The target is a DUF4157 domain-containing protein from Fulvivirgaceae.

Target sequence: MIPFQIATNKKLFGQYDGFSFFVFIFYWKGCKQKDEIINHELIHFYQQLEMLFIFHWLLYLLFYGIARLKGKDHMTAYYTIPFEKEAYAFEKDMQYTMHRKFFAWLRFV

Starting minibinder sequence: GHFDGMDRNDPANRAVYAARGAVLLALERAGRLDAVLQGVFDASRAMLDAHRDDLSEAEFRQHVRNLEAAFREWQAMVYEFIADYRRLFLGQ

Co-folded model of the target and the binder:
Amino acid sequence: MIPFQIATNKKLFGQYDGFSFFVFIFYWKGCKQKDEIINHELIHFYQQLEMLFIFHWLLYLLFYGIARLKGKDHMTAYYTIPFEKEAYAFEKDMQYTMHRKFFAWLRFV
Amino acid sequence: GHFDGMDRNDPANRAVYAARGAVLLALERAGRLDAVLQGVFDASRAMLDAHRDDLSEAEFRQHVRNLEAAFREWQAMVYEFIADYRRLFLGQ
């Protein structure tokens, strides 16, 4: 299963350069580093696919919520989410998703 | 493929696998699984519709077809996973 890319005229939710949801990768036409943004979202697509999408979305909110309940600000909470740690670690490696291990995000928990 | 074989004996992988299987099987037995999966389709369609102005009419129509086909493939994957879970965890 391969995701479909959609170029958008505006940032996603008013602030993001990219967003992965089900089989769609959205990216803002004005973004810098387009290939890295798309690869970052492609990593999220495979994280979602292996979690049957729903479980990824629930865990994402859970990790974020726990960090906020521990008193972390929004940006710290966001960057500590294991899914985001994995994506940022490998977004410059355009071949990462071709050899990515099942549940690779667990190493960042 | 994009996925290497999962090490089902790794405690963390096994816990994630087991939790997913248990929740999905419970939803199936309660008769609620199809509605939950349909909710994913409906949310995905709403996201696509929200970006209609970023697309030509032809592109939009193609993405509606892409979503419909991908949803059917994904439904099949969910039911295959439940069957695999039954065999691996429940001996069924």
């Amino acid at each position: 299963m391969i995701p479909f890319q959609i170029a958008t005229n505006k940032k996603l939710f008013g602030q993001y350069d990219g967003f992965s949801f089900f089989v769609f990768i959205f990216y803002w036409k004005g973004c810098k580093q387009k290939d890295e943004i798309i690869n970052h979202e492609l990593i999220h697509f495979y994280q979602q696919l292996e979690m049957l999408f729903i479980f990824h979305w629930l865990l994402y909110l859970l990790f974020y919520g726990i960090a906020r309940l521990k008193g972390k600000d929004h940006m710290t909470a966001y960057y500590t989410i294991p899914f985001e740690k994995e994506a940022y670690a490998f977004e410059k490696d355009m071949q990462y998703t071709m050899h990515r291990k099942f549940f690779a995000w667990l190493r960042f928990v | 493929g994009h996925f290497d074989g999962m090490d089902r004996n790794d405690p963390a992988n096994r816990a994630v696998y087991a939790a997913r299987g248990a929740v999905l099987l419970a939803l199936e037995r309660a008769g609620r699984l199809d509605a939950v999966l349909q909710g994913v389709f409906d949310a995905s369609r709403a996201m696509l519709d929200a970006h209609r102005d970023d697309l030509s009419e032809a592109e939009f129509r193609q993405h509606v077809r892409n979503l419909e086909a991908a949803f059917r493939e994904w439904q099949a994957m969910v039911y295959e996973f439940i069957a695999d879970y039954r065999r691996l965890f429940l001996g069924q």

Every structure and every change in binding described here is computed, and none is measured.

Is the L48E/W74F mutant better, worse or tied with the starting binder? Far worse, the prediction says, with no reliable binding arrangement. The binder's L48, in helix 2, lies against target F24, while W74, in helix 3, nestles among target F22, L52, F53 and I54. Charging one hydrophobic contact and shrinking another could each be costly, but we cannot separate the effects. The start remains the working design.

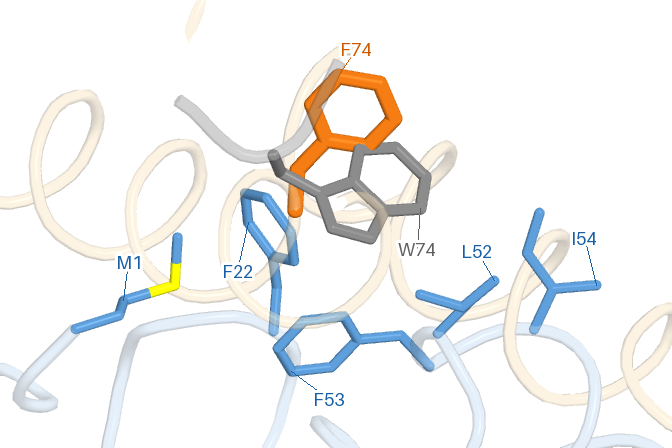
W74F is overlaid on the earlier pose, with the old side chain gray, the new one orange, and target M1, F22, L52, F53 and I54 blue. The close-ups each come from a single predicted structure, whose polar contacts are dashed; some don't hold up in repeat predictions, and the text doesn't count them.

Would you class F81H as affinity-enhancing, affinity-reducing or neutral? Neutral, as modelled. In the binder's helix 3, either ring rests on target L52, and binder W74 gains a hydrogen bond to that residue's backbone. A smaller, more polar ring seems acceptable here, but the mutation is not kept.

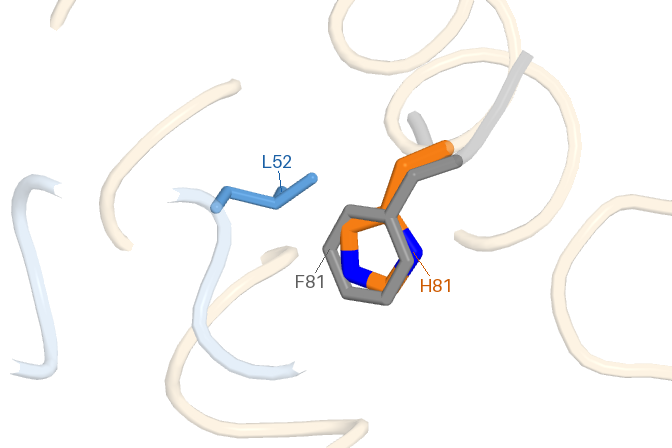
F81H is shown beside target L52.

What is your estimate for H63K/W74Y: does it strengthen, weaken or preserve binding? It greatly weakens predicted binding, and we discard it. In helix 3, binder H63 meets the target's strand residues F4, I6 and F24, and W74 occupies its hydrophobic cluster. The mutant cannot be placed with confidence, so whether the charged lysine or the smaller tyrosine is responsible stays open.

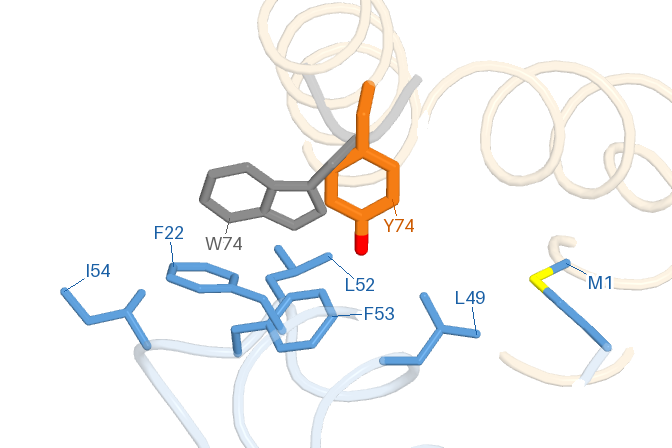
W74Y is shown among target F22, L49, L52, F53 and I54.

If we make S44A/F71H, do we lose affinity? No, we are predicted to gain it. In helix 2, binder S44 touches target F22, whereas alanine touches F21 as well. In helix 3, histidine keeps the contact that binder F71 makes with target F22. Shedding a hydroxyl beside aromatic rings may help, though neither mutation is tested alone. Both enter the working design.

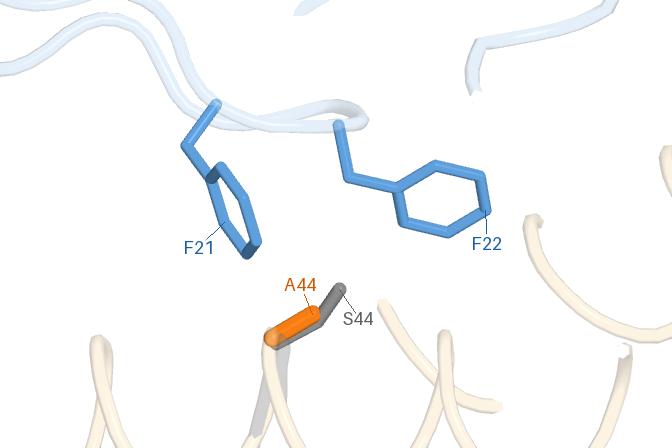
S44A is shown next to target F21 and F22.

How would you rate H51K/M77G as a change to binding? Very harmful, by prediction, and no convincing complex emerges. Binder H51, in helix 2, leans on target T8 and F26, and M77, in helix 3, covers target L49. Lysine replaces a ring with a flexible charged chain, while glycine removes a side chain and tends to loosen helices. Either could matter, and neither is kept.

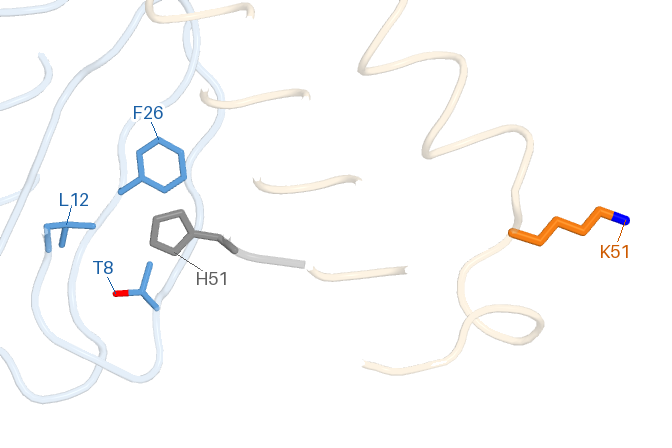
H51K is overlaid on the earlier pose near target T8, L12 and F26.

Better, worse or a tie for A44W? Worse, as computed, so alanine stays. Tryptophan keeps this helix 2 position's contacts with target F21 and F22 and extends to F53 and W57. Helix 3 also adds contacts, but along helix 2, binder V40, A43 and H51 lose target F22, F21 and T8, respectively. The bulky ring may win its own contacts by disturbing those of its neighbours.

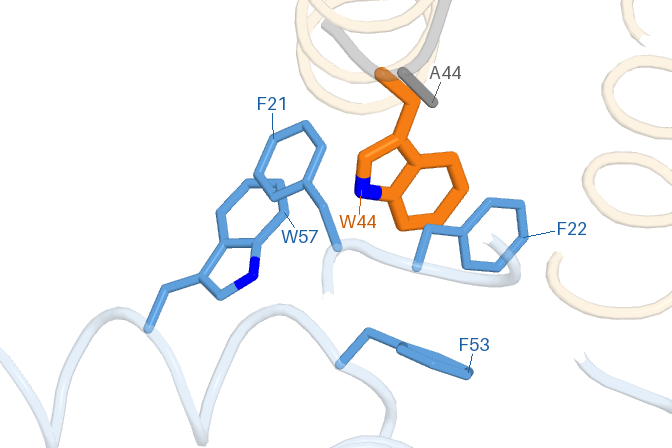
A44W is shown with target F21, F22, F53 and W57.

Does L55W count as enhancing affinity, reducing it or neither? It reduces predicted affinity and is dropped. Binder L55, in a loop, only grazes target I6, whereas tryptophan settles against it and hydrogen-bonds to the backbone of target A7. Binder L48 gains target F26, but H51 loses it, V16 leaves target L106, and D54 gives up a hydrogen bond to target N9. The local gain apparently fails to repay the wider disturbance.

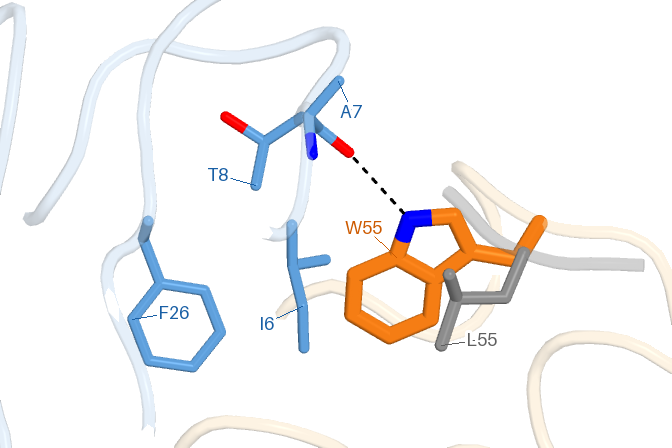
L55W is shown with target I6, A7, T8 and F26.

Would you expect A70Q to strengthen, weaken or preserve binding? It roughly preserves it, by the computed estimate. Binder A70, in helix 3, touches target V23. Glutamine adds target M1 and F4 and a hydrogen bond to the backbone of I2, while binder W74 and M77 also reach target M1. The contacts do not explain the lack of benefit, and the working design keeps alanine.

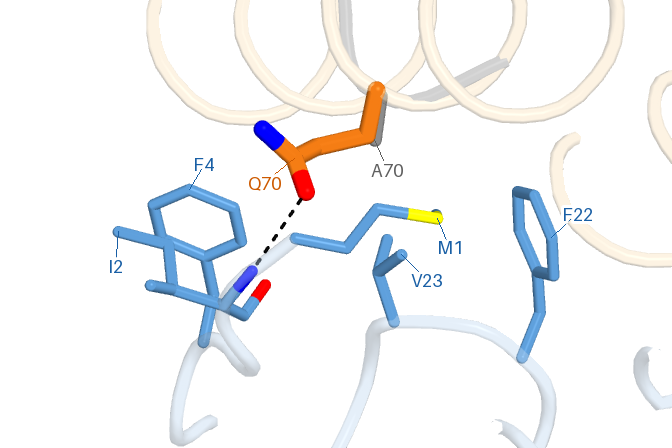
A70Q is shown among target M1, I2, F4, F22 and V23.

Does V36P/L48F cost us affinity? Yes, predicted affinity falls steeply, leaving no trustworthy placement. Both positions lie in the binder's helix 2, where V36 just brushes target I54 and L48 sits against target F24. Proline may disrupt the helix, or phenylalanine may crowd the leucine's space. We cannot tell which, and both are set aside.

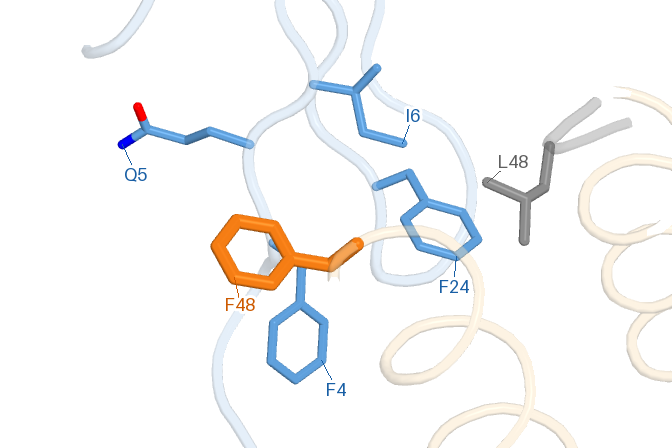
L48F is overlaid on the earlier pose beside target F4, Q5, I6 and F24.

What rating does N13A/W74Y deserve? Most likely very harmful, since the modelled complex becomes unreliable. Binder N13, in helix 1, touches target F103. In the working design, W74 both fills its hydrophobic cluster and hydrogen-bonds to the backbone of target L52. Tyrosine has now appeared in two poor mutants, which casts suspicion on it without isolating it. Neither mutation carries forward.

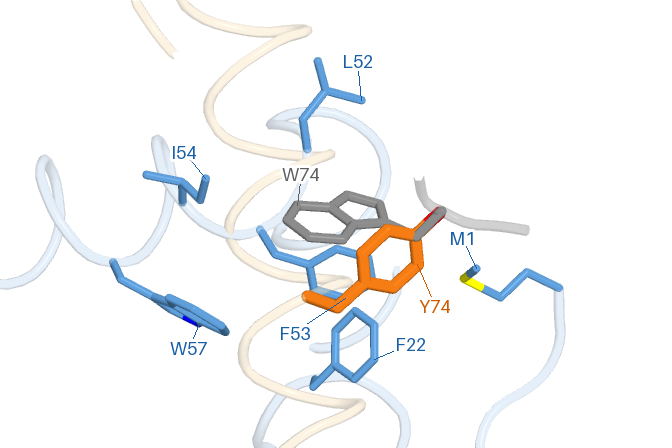
W74Y is overlaid on the earlier pose among target F22, L52, F53, I54 and W57.

Which tag fits L48R/L67Q: better, worse or tie? Far worse in the prediction, with no dependable fit to the target, so we drop it. Binder L48 and L67 converge from helices 2 and 3 on target F24, and L67 also meets target F22. Charged and polar replacements probably suit this aromatic patch poorly, though their separate shares are unknown.

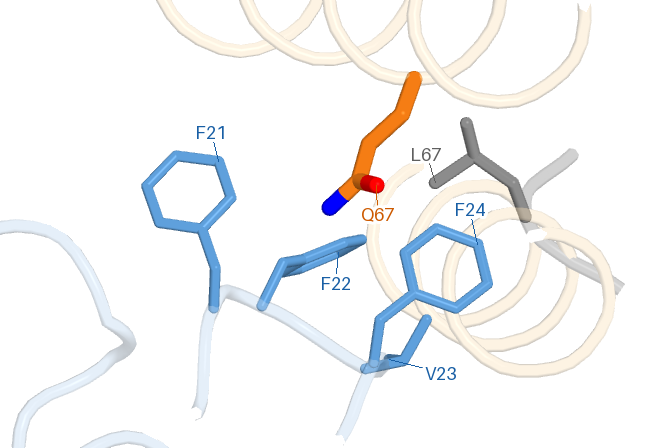
L67Q is overlaid on the earlier pose near target F21, F22, V23 and F24.

Is D53G affinity-enhancing, affinity-reducing or neutral? Strongly affinity-reducing, as computed, and the binder's placement becomes uncertain. Binder D53, near the end of helix 2, scarcely reaches target N9, so its contacts do not explain the loss. Glycine might destabilize the turn that presents binder D54 for hydrogen bonding to N9. Aspartate stays.

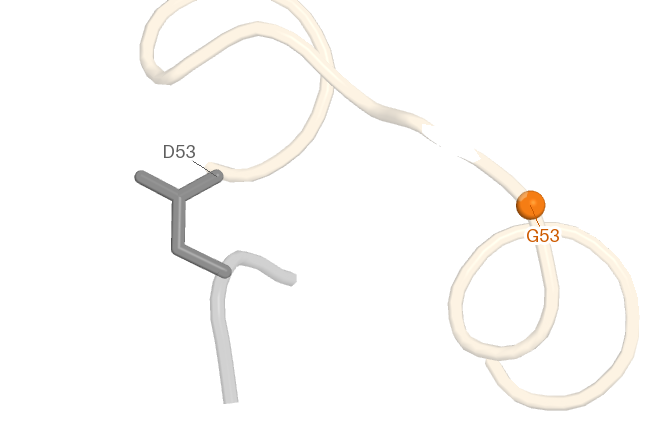
D53G is overlaid on the earlier pose, with no target residue close enough to be drawn.

What is your best guess for L67I: stronger, weaker or preserved binding? Preserved, more or less, by this prediction. The helix 3 isoleucine holds target F24 but loses F22, which binder A70 picks up. Binder A44, H51 and H71 lose target F21, T8 and F22, respectively. The site seems to tolerate a differently shaped hydrophobic residue, but the working design keeps leucine.

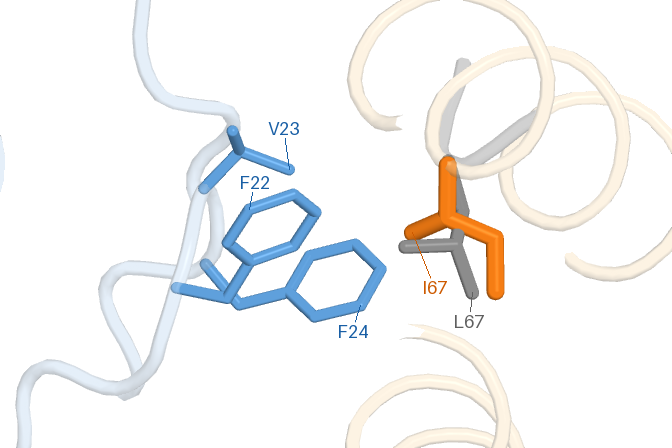
L67I is shown with target F22, V23 and F24.

If we make W74F by itself, do we lose affinity? Yes, modelled affinity drops sharply, and no credible complex remains. Here the loss belongs to one helix 3 position. Phenylalanine cannot donate tryptophan's hydrogen bond to the backbone of target L52, and it may be too small to span target F22, L52, F53 and I54. Being aromatic is apparently not enough, and tryptophan stays.

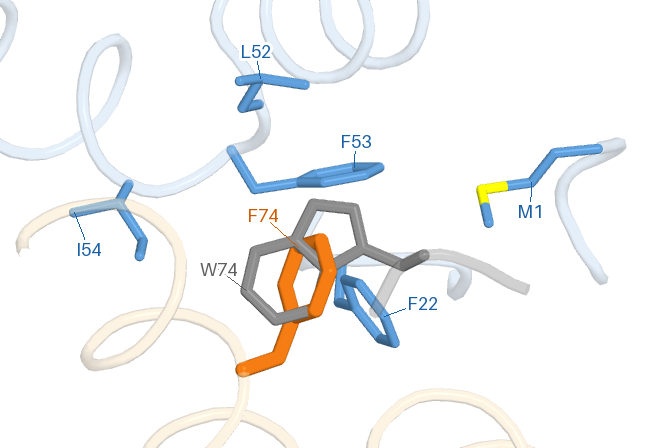
W74F is overlaid on the earlier pose among target M1, F22, L52, F53 and I54.

How does L48K rate as a change to binding? Severely harmful, as predicted, with no well-defined bound arrangement. The helix 2 leucine offers target F24 a nonpolar surface, whereas lysine would probably have to shed water from its charge to sit there. That reading also fits the earlier mutants carrying glutamate or arginine at this position. We keep leucine.

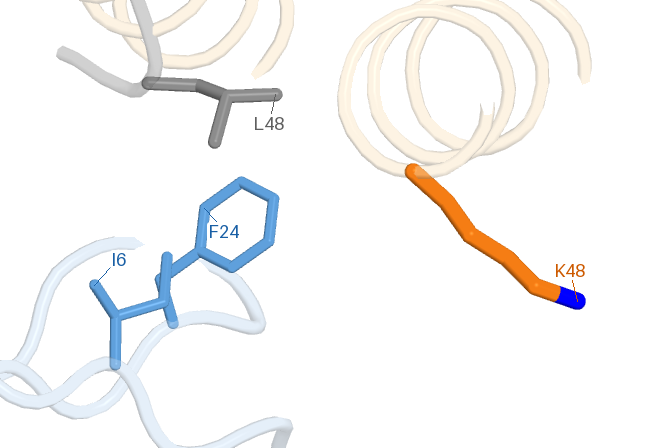
L48K is overlaid on the earlier pose beside target I6 and F24.

Would you call R20M better, worse or a tie? Better, in the prediction. Binder R20, in helix 1, lies along target M51 and F55 and hydrogen-bonds to the backbone of E50. Methionine gives up that bond, keeps M51 and F55, and adds target L52. Binder F3 and V78 also close on L52, although V16 loses target M51 and A44 loses target F21. Fuller hydrophobic cover of L52 plausibly outweighs the losses, and R20M joins the working design.

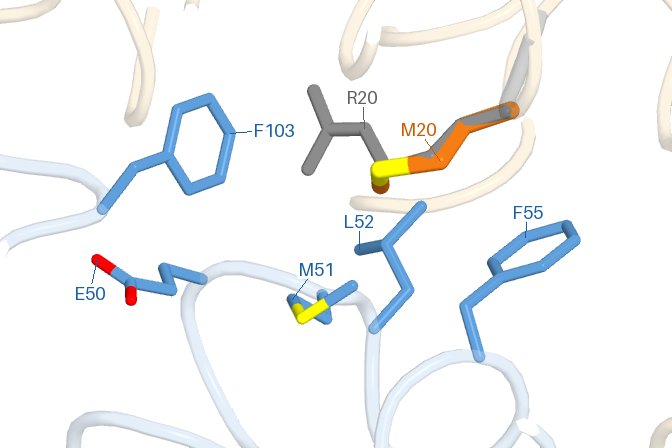
R20M is shown with target E50, M51, L52, F55 and F103.

By your estimate, does V40T strengthen, weaken or preserve binding? It is predicted to leave it about the same. Binder V40, in helix 2, touches target F22 and W57, and threonine keeps W57 while trading F22 for I54. Binder H51 and H71 lose target T8 and F22, respectively. Threonine's valine-like shape may explain the tolerance, but the mutation is not adopted.

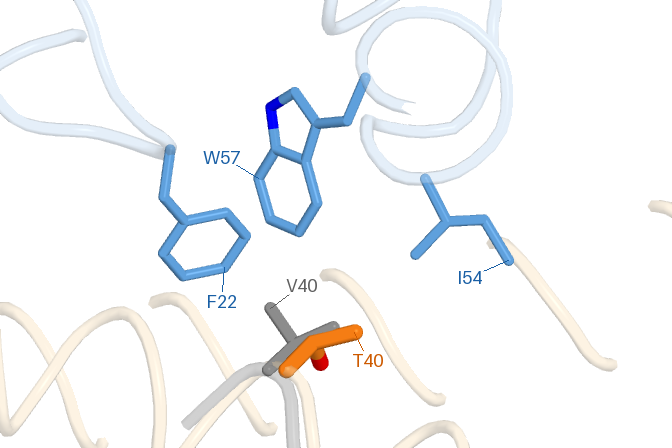
V40T is shown with target F22, I54 and W57.

The best design overall carries R20M/S44A/F71H. It is predicted to bind better than the start, with a confidently modelled interface.

Final sequence: GHFDGMDRNDPANRAVYAAMGAVLLALERAGRLDAVLQGVFDAARAMLDAHRDDLSEAEFRQHVRNLEAAHREWQAMVYEFIADYRRLFLGQ

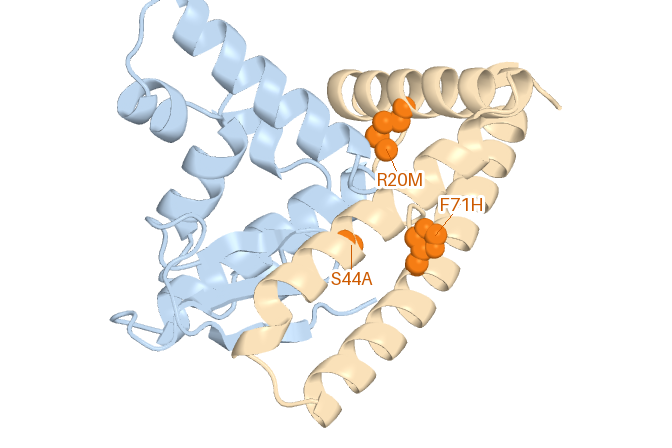
The whole final complex is shown with the target pale blue, the binder pale orange, and the side chains changed by R20M/S44A/F71H as orange spheres.

What, then, does this target want from a binder? The predictions favor well-fitted hydrophobic side chains against the target's F21, F22 and F24 and its stretch from M51 to F55. The clearest preferences on the binder are tryptophan at 74, with its broad ring and hydrogen bond donor, and leucine at 48. They also favor methionine over arginine at 20, and a small alanine at 44, introduced together with histidine at 71. Leucine or isoleucine serves at 67, valine or threonine at 40, and phenylalanine or histidine at 81. Binder H51, D54 and H63 hold the target's N-terminal region in the models, though none is tested alone.

The predictions disfavor a smaller ring at 74, charge at 48, tryptophan at 44 or 55, and glycine at 53. Proline or glycine elsewhere in the helices is also suspect, on the weaker evidence of paired mutations. Extra contacts alone do not ensure better predicted binding, so judge each side chain by how the whole interface responds.